The starting design is a helical minibinder of 70 residues with no well-defined position on its target, a DUF7698 family protein from Eubacterium.

Target sequence: MKKIKLFEDLEKGIVNYKEVKFNNTLYVAYQHAKQSGNDLIDFDEVIWDRDVEDIMDFCKENDIKQFTISSTYSSLIETVALFEENGAKLRGLTKTKSCIKDYMTGEPKMIPAFLMVI

Starting design: GPSIEEIVQQAQADMAAAGDDNKAMFAVLVKTKKALMGKPEIKDPDVVNLILIPLVQMHLDQRKAKEAAQ

Co-folded model of the target and the binder:
């Protein structure tokens, strides 16, 4: 997975989270994708409308060209449309690794996701 | 009101008319979601997204066909 310096520094305690501005929804998605072993950032929780512009700005500033959305909430389609209004495009449907592991095999479950490109 | 099958059939027709226009596609998806959410048979909003996924795939297939024809 592409390393994001700010987020790595936050995890290591090099940067104080009270002293920097960052989008928490994106940071959580980054951490979950790392835990699951995904190559792309995956949004597996609710994405609020107010976060979409900040997420897109951060992606452009940090040369993040792709991400996935695997979350399953009632306004998901409207969220994807809002990402398209803000410069992303739905490329296709893909599979991503869930944070939930199959206890019988220990492997992450593969779940469907929207592939978004910038 | 229309049945679930009639809602899906209308959505397929609307998606075909949208062609490769992503904005038109999302308008069809939002309209279809609202119609499905009005059905008492549908108790879980996540089931609605599973119905919408094939419509997204139909749009993506239309985009691929148009690109291959160019």
């Amino acid at each position: 997975m592409k390393k994001i310096k700010l987020f790595e520094d936050l995890e290591k305690g090099i940067v104080n989270y009270k002293e920097v501005k960052f989008n928490n929804t994106l940071y959580v998605a980054y951490q979950h994708a790392k835990q699951s072993g995904n190559d792309l950032i995956d949004f597996d929780e609710v994405i609020w409308d107010r976060d979409v512009e900040d997420i897109m700005d951060f992606c452009k500033e940090n040369d993040i060209k792709q991400f996935t959305i695997s979350s399953t909430y009632s306004s998901l389609i409207e969220t994807v449309a809002l990402f398209e209004e803000n410069g992303a495009k739905l490329r296709g449907l893909t599979k991503t690794k869930s944070c939930i592991k199959d206890y019988m095999t220990g492997e992450p479950k593969m779940i469907p996701a929207f592939l978004m490109v910038i | 009101g229309p049945s679930i099958e009639e809602i899906v059939q209308q959505a397929q027709a609307d998606m075909a008319a949208a062609g490769d226009d992503n904005k038109a596609m999302f308008a069809v998806l939002v309209k279809t979601k609202k119609a499905l959410m009005g059905k008492p048979e549908i108790k879980d909003p996540d089931v609605v997204n599973l119905i919408l996924i094939p419509l997204v795939q139909m749009h993506l297939d239309q985009r691929k066909a148009k690109e291959a024809a160019q």

All structures are modelled, and all effects on binding are predicted from those models rather than measured. Each variant carries substitutions in the binder and is compared with the running best, initially the starting design.

## Variant 1

N22K and K33R, both in helix 2, are together predicted to weaken binding. The first adds a positive charge, while the second keeps one but spreads it over a broader group. Neither design settles reliably on the target, so no contact explains the decline.

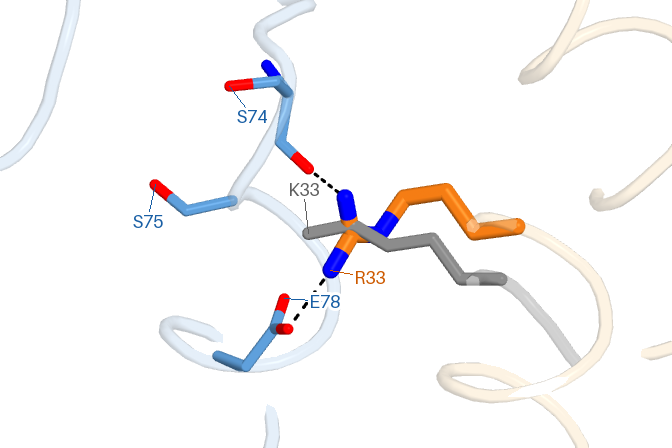
K33R is shown with target S74, S75 and E78, with the old side chain in gray, the new one in orange and target residues in blue. Dashes in these pictures mark polar contacts in a single prediction; the discussion ignores those that don't recur across predictions.

## Variant 2

Combining A13E, F26N and N49D, one in each helix, is predicted to be damaging. The binder gains two acidic groups and trades an aromatic ring for a small amide. Loss of hydrophobic surface may matter, but its placement remains uncertain.

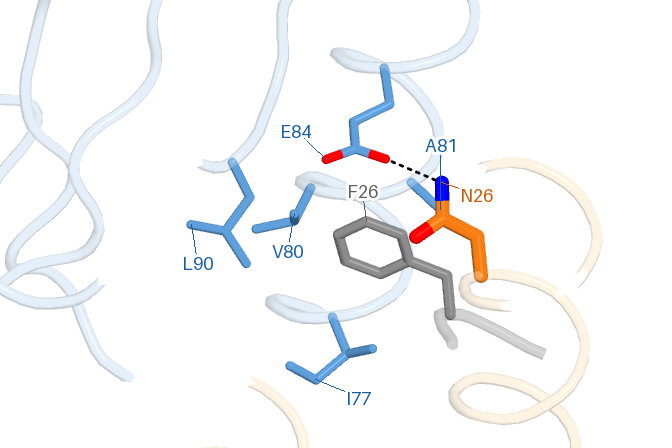
F26N is shown with target I77, V80, A81, E84 and L90.

## Variant 3

With M25E in helix 2 and L60M in helix 3, predicted binding weakens. One hydrophobic side chain becomes charged and another becomes more flexible. There is no dependable interface from which to judge either change.

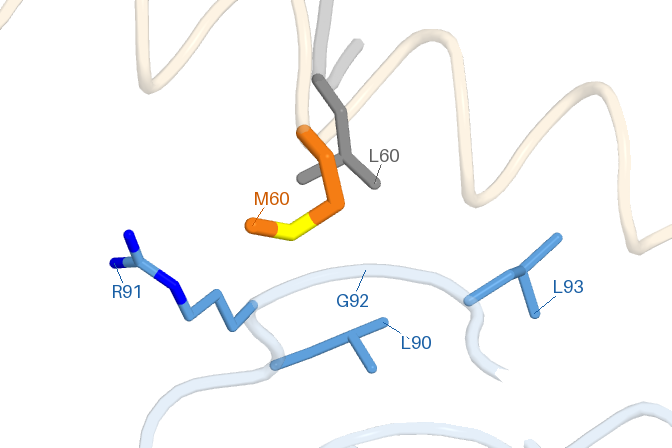
L60M appears beside target L90, R91, G92 and L93.

## Variant 4

The helix 2 pair L29I and K33L is predicted to be damaging. Isoleucine branches closer to the backbone, which generally suits a helix less well, and K33L removes a positive charge. Either could contribute, although the binding geometry is unresolved.

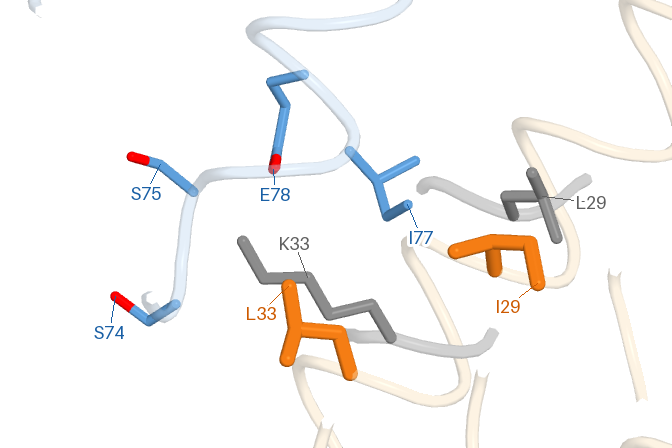
K33L and L29I are drawn with target S74, S75, I77 and E78.

## Variant 5

N22E and F26E are predicted to weaken binding. They place two negative charges about a turn apart on helix 2 and remove an aromatic ring. The binder still lacks a clear position, so the cause cannot be traced.

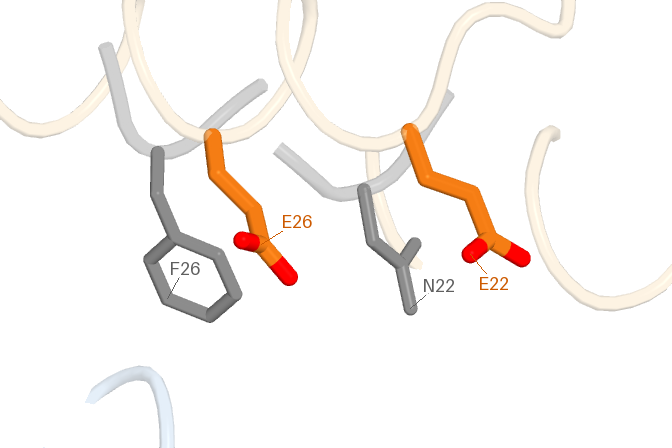
F26E and N22E are shown with the old binder laid onto the new pose and no target residue near enough to draw.

## Variant 6

Changing the same positions through N22K and F26N is also predicted to be damaging. This pair adds no acidic group, suggesting that negative charge is not the only difficulty here. No reliable contacts are available to test that inference.

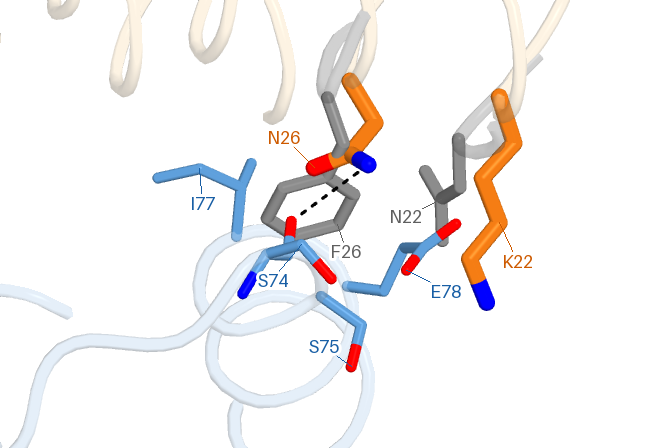
F26N and N22K appear with target S74, S75, I77 and E78, with the old binder overlaid on the new pose.

## Variant 7

Weaker binding is predicted for F26E in helix 2 with N49D in helix 3. Both turn neutral side chains into carboxylates, and aspartate lacks the hydrogen-bond donor of asparagine's amide. The models again leave the interface undefined.

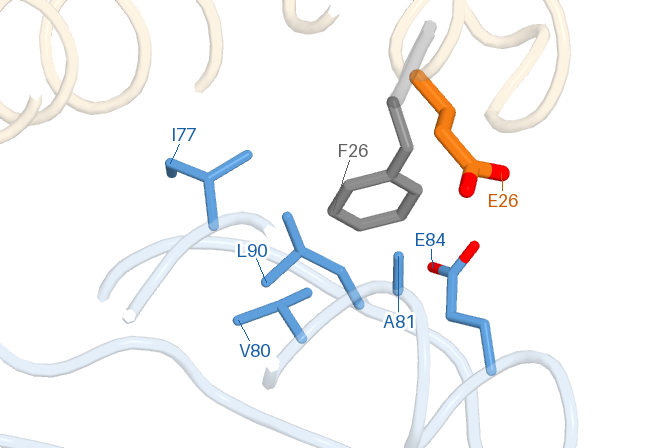
F26E is shown with target I77, V80, A81, E84 and L90.

## Variant 8

Pairing E6D with F26E is predicted to be damaging. E6D shortens an acidic side chain in helix 1, making F26E the larger chemical change, but their effects cannot be separated and no stable arrangement emerges.

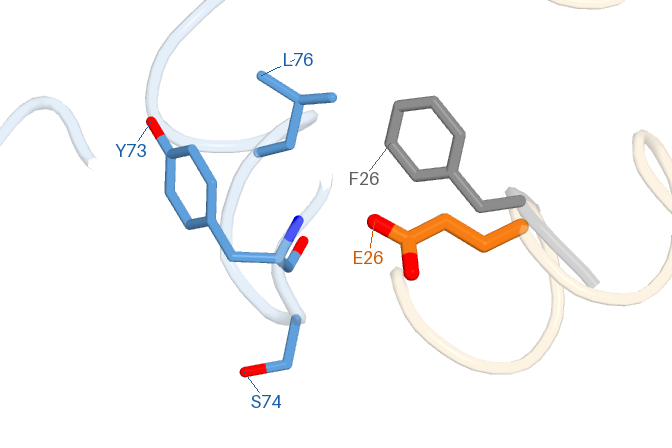
F26E appears with target Y73, S74 and L76, with the old binder superposed on the new pose.

## Variant 9

N22P, F26E and V30E, all in helix 2, are predicted to weaken binding. Proline constrains the backbone, and the glutamates replace hydrophobic side chains on successive turns. With no trustworthy contacts, the cause stays open. The starting design remains the running best.

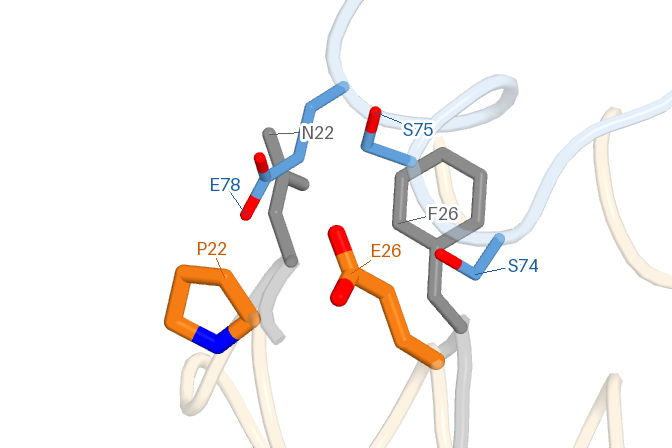
F26E and N22P are drawn with target S74, S75 and E78, with the old binder laid onto the new pose.

## Variant 10

S3T in a loop and P54D in helix 3 are predicted to be strongly advantageous, and both are carried forward. The binder now adopts a defined position, although neither new residue touches the target consistently. Removing proline may let helix 3 take a more suitable shape, but its effect is not isolated from S3T.

In this model, binder F26 rests against V80, A81 and E84 of a target helix and L90 of a target strand. Binder N22 hydrogen-bonds to target E84, and binder I53 meets the target strand residues L93 and F114.

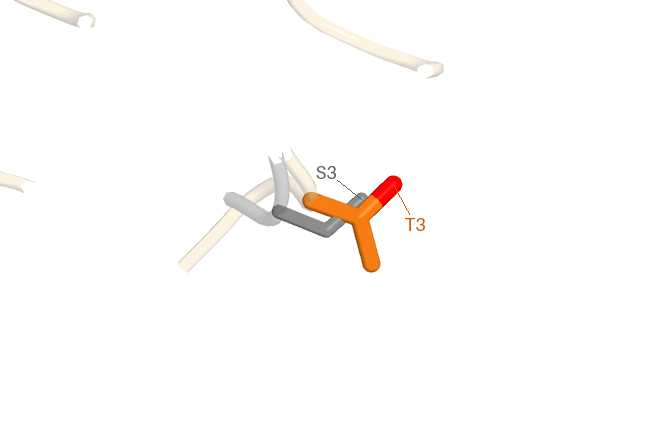
S3T is shown with no target residue close enough to draw.

## Variant 11

F26E with I53K is predicted to weaken binding greatly. In the running best, binder F26 covers target V80, A81, E84 and L90, while binder I53 in helix 3 lies against target L93 and F114. The variant loses its defined placement, plausibly because burying charges against these mostly nonpolar surfaces is costly. Either substitution could be responsible.

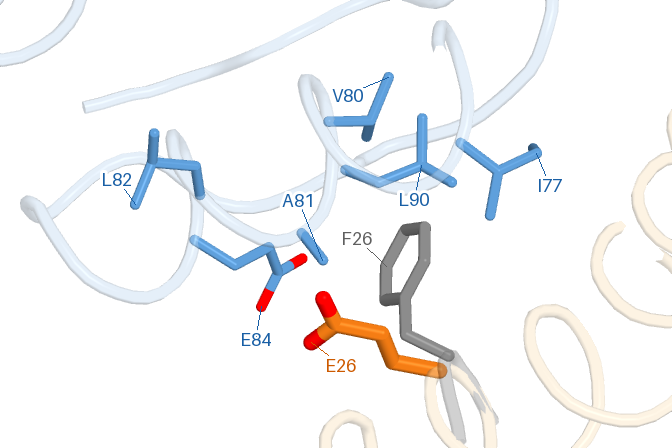
F26E appears with target I77, V80, A81, L82, E84 and L90, with the variant laid onto the earlier design's pose.

## Variant 12

Together, N22W and Q57V are predicted to be severely damaging. Beforehand, binder N22 touches and hydrogen-bonds to target E84, and binder Q57 in helix 3 lies against target L93. Afterwards, the binder cannot be placed reliably. Tryptophan may be too bulky to reproduce the amide's bond, and valine may be too short to reach target L93.

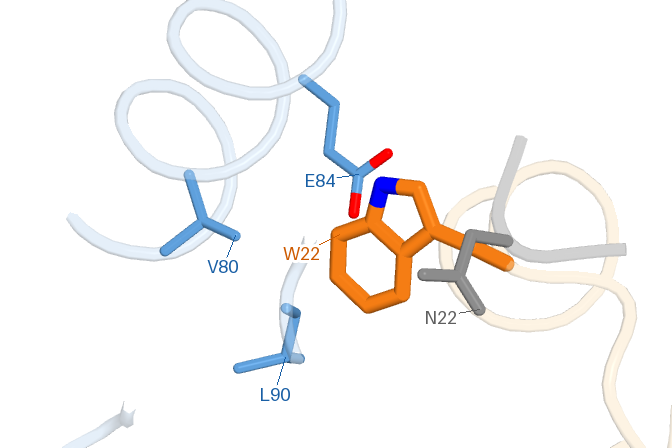
N22W is shown beside target V80, E84 and L90.

## Variant 13

A17K and V30F are predicted to strengthen binding, and both enter the running best. Position 17 in helix 1 makes no lasting target contact before or after. In helix 2, binder V30 meets only target E78, whereas F30 spans I77, E78 and A81, so the larger ring plausibly covers more nonpolar surface.

Elsewhere, binder K33 gains contact with target I77, and binder N49 and I53 both reach target L76, while binder F26 loses target L90. The contacts point toward V30F, although it is not tested alone.

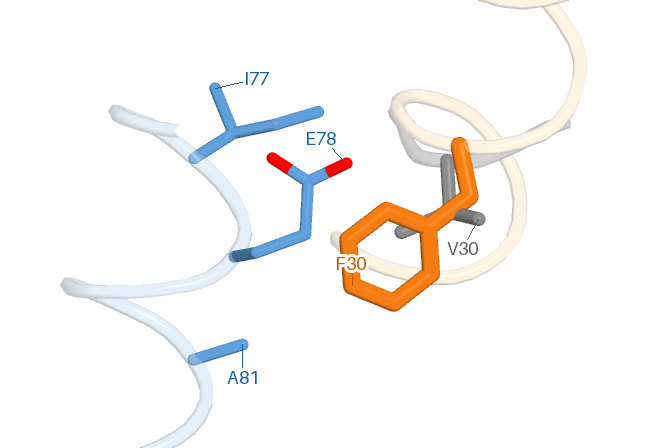
V30F is drawn with target I77, E78 and A81.

## Variant 14

F30K and V56I are predicted to be tolerated, with about no change in binding. Binder K30 keeps contact with target E78 but gives up I77 and A81, and binder I56 in helix 3 keeps target F114 but loses L93. Binder F26 gains target I77, while binder K33 loses it and binder N49 and I53 leave target L76.

The reduced packing does not explain the neutral result, though a positive charge near target E78 might compensate. Neither substitution is kept.

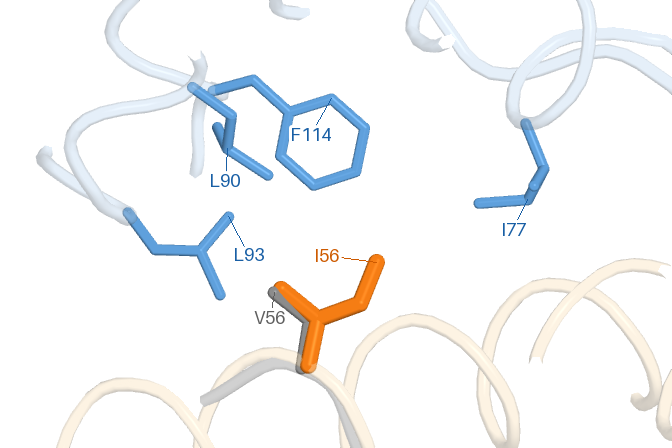
V56I appears with target I77, L90, L93 and F114.

## Variant 15

The helix 3 substitutions D46L, L50P and Q62E are predicted to be advantageous, and all are carried forward. Binder D46 only grazes target T72, whereas L46 lies against Y73 in the same target loop. Binder L29 also gains contact with target I77.

Leucine against an aromatic side chain is a plausible source of the gain. Positions 50 and 62 have no persistent target contact in either design, though indirect effects remain possible. A proline in helix 3 is evidently not always prohibitive.

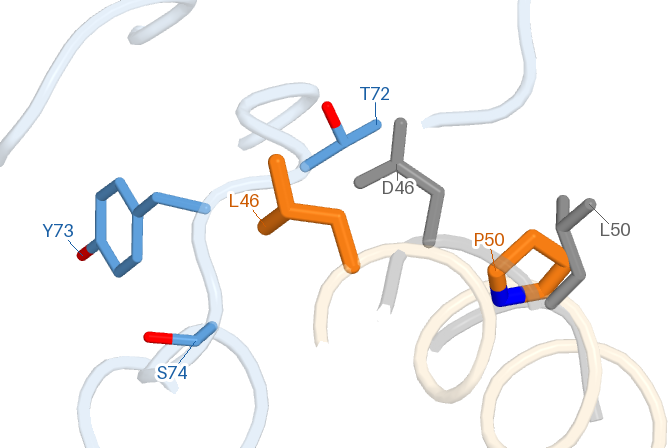
D46L and L50P are shown with target T72, Y73 and S74.

## Variant 16

L46D, I53L and D54E are predicted to weaken binding sharply. Back as aspartate, binder residue 46 merely brushes target Y73 and S74 instead of packing against Y73. Binder L53 retains target F114 but loses L76 and L93, suggesting that side-chain shape matters here as well as hydrophobicity. Position 54 still makes no regular contact. The lost packing along helix 3 probably contributes, and none of these substitutions is kept.

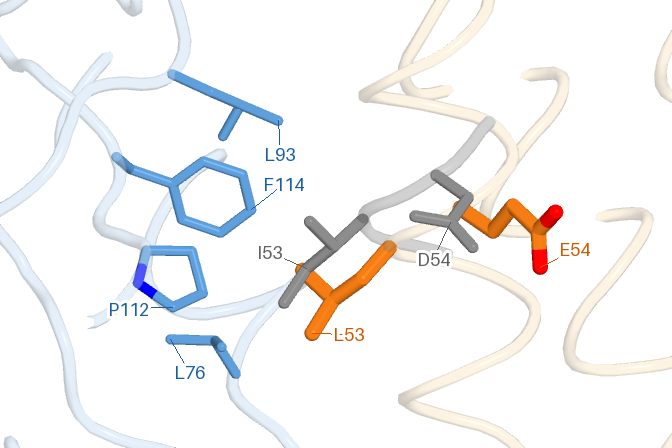
I53L and D54E are drawn with target L76, L93, P112 and F114.

## The overall best design

Variant 15 is the overall best, carrying S3T, A17K, V30F, D46L, L50P, P54D and Q62E. It is predicted to bind far better than the starting design, through a confidently modelled interface.

Final sequence: GPTIEEIVQQAQADMAKAGDDNKAMFAVLFKTKKALMGKPEIKDPLVVNPILIDLVQMHLDERKAKEAAQ

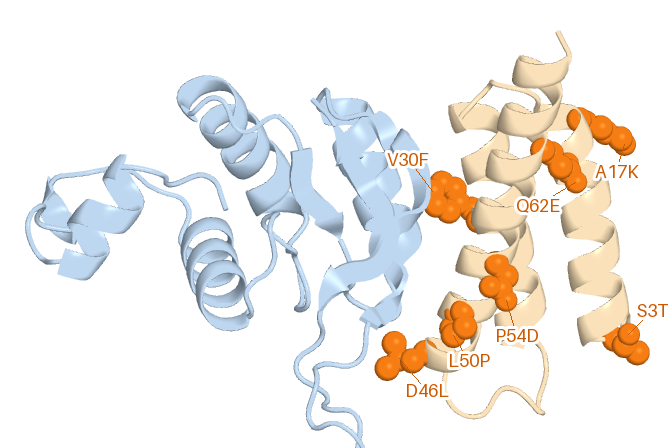
The final complex is shown with the target in pale blue, the binder in pale orange and side chains that differ from the start as orange spheres.

The predictions favor a largely hydrophobic face built from binder helices 2 and 3. On helix 2, aromatic F26 covers target V80, A81 and E84, while binder L29 and F30 meet target I77. F30 also touches target E78, and lysine is tolerated in its place alongside V56I. On helix 3, nonpolar side chains carry the packing: L46 on target Y73, L52 on target I77, I53 on target L76, L93 and F114, V56 on target L93 and F114, and L60 on target G92.

Polar side chains complete the modelled interface. The binder amides N22 and N49 hydrogen-bond to target E84 and the backbone of target Y73, respectively, and binder Q57 reaches target L93. Binder K33 forms a salt bridge with target E78 and a hydrogen bond to the backbone of target S74.

Because every variant combines substitutions, advice on single positions is an inference. The predictions favor keeping these polar partners, phenylalanine at 26, leucine at 46 and isoleucine at 53. They disfavor combinations with a polar or charged residue at 26, aspartate at 46, lysine or leucine at 53, tryptophan at 22 with valine at 57, and possibly proline at 54.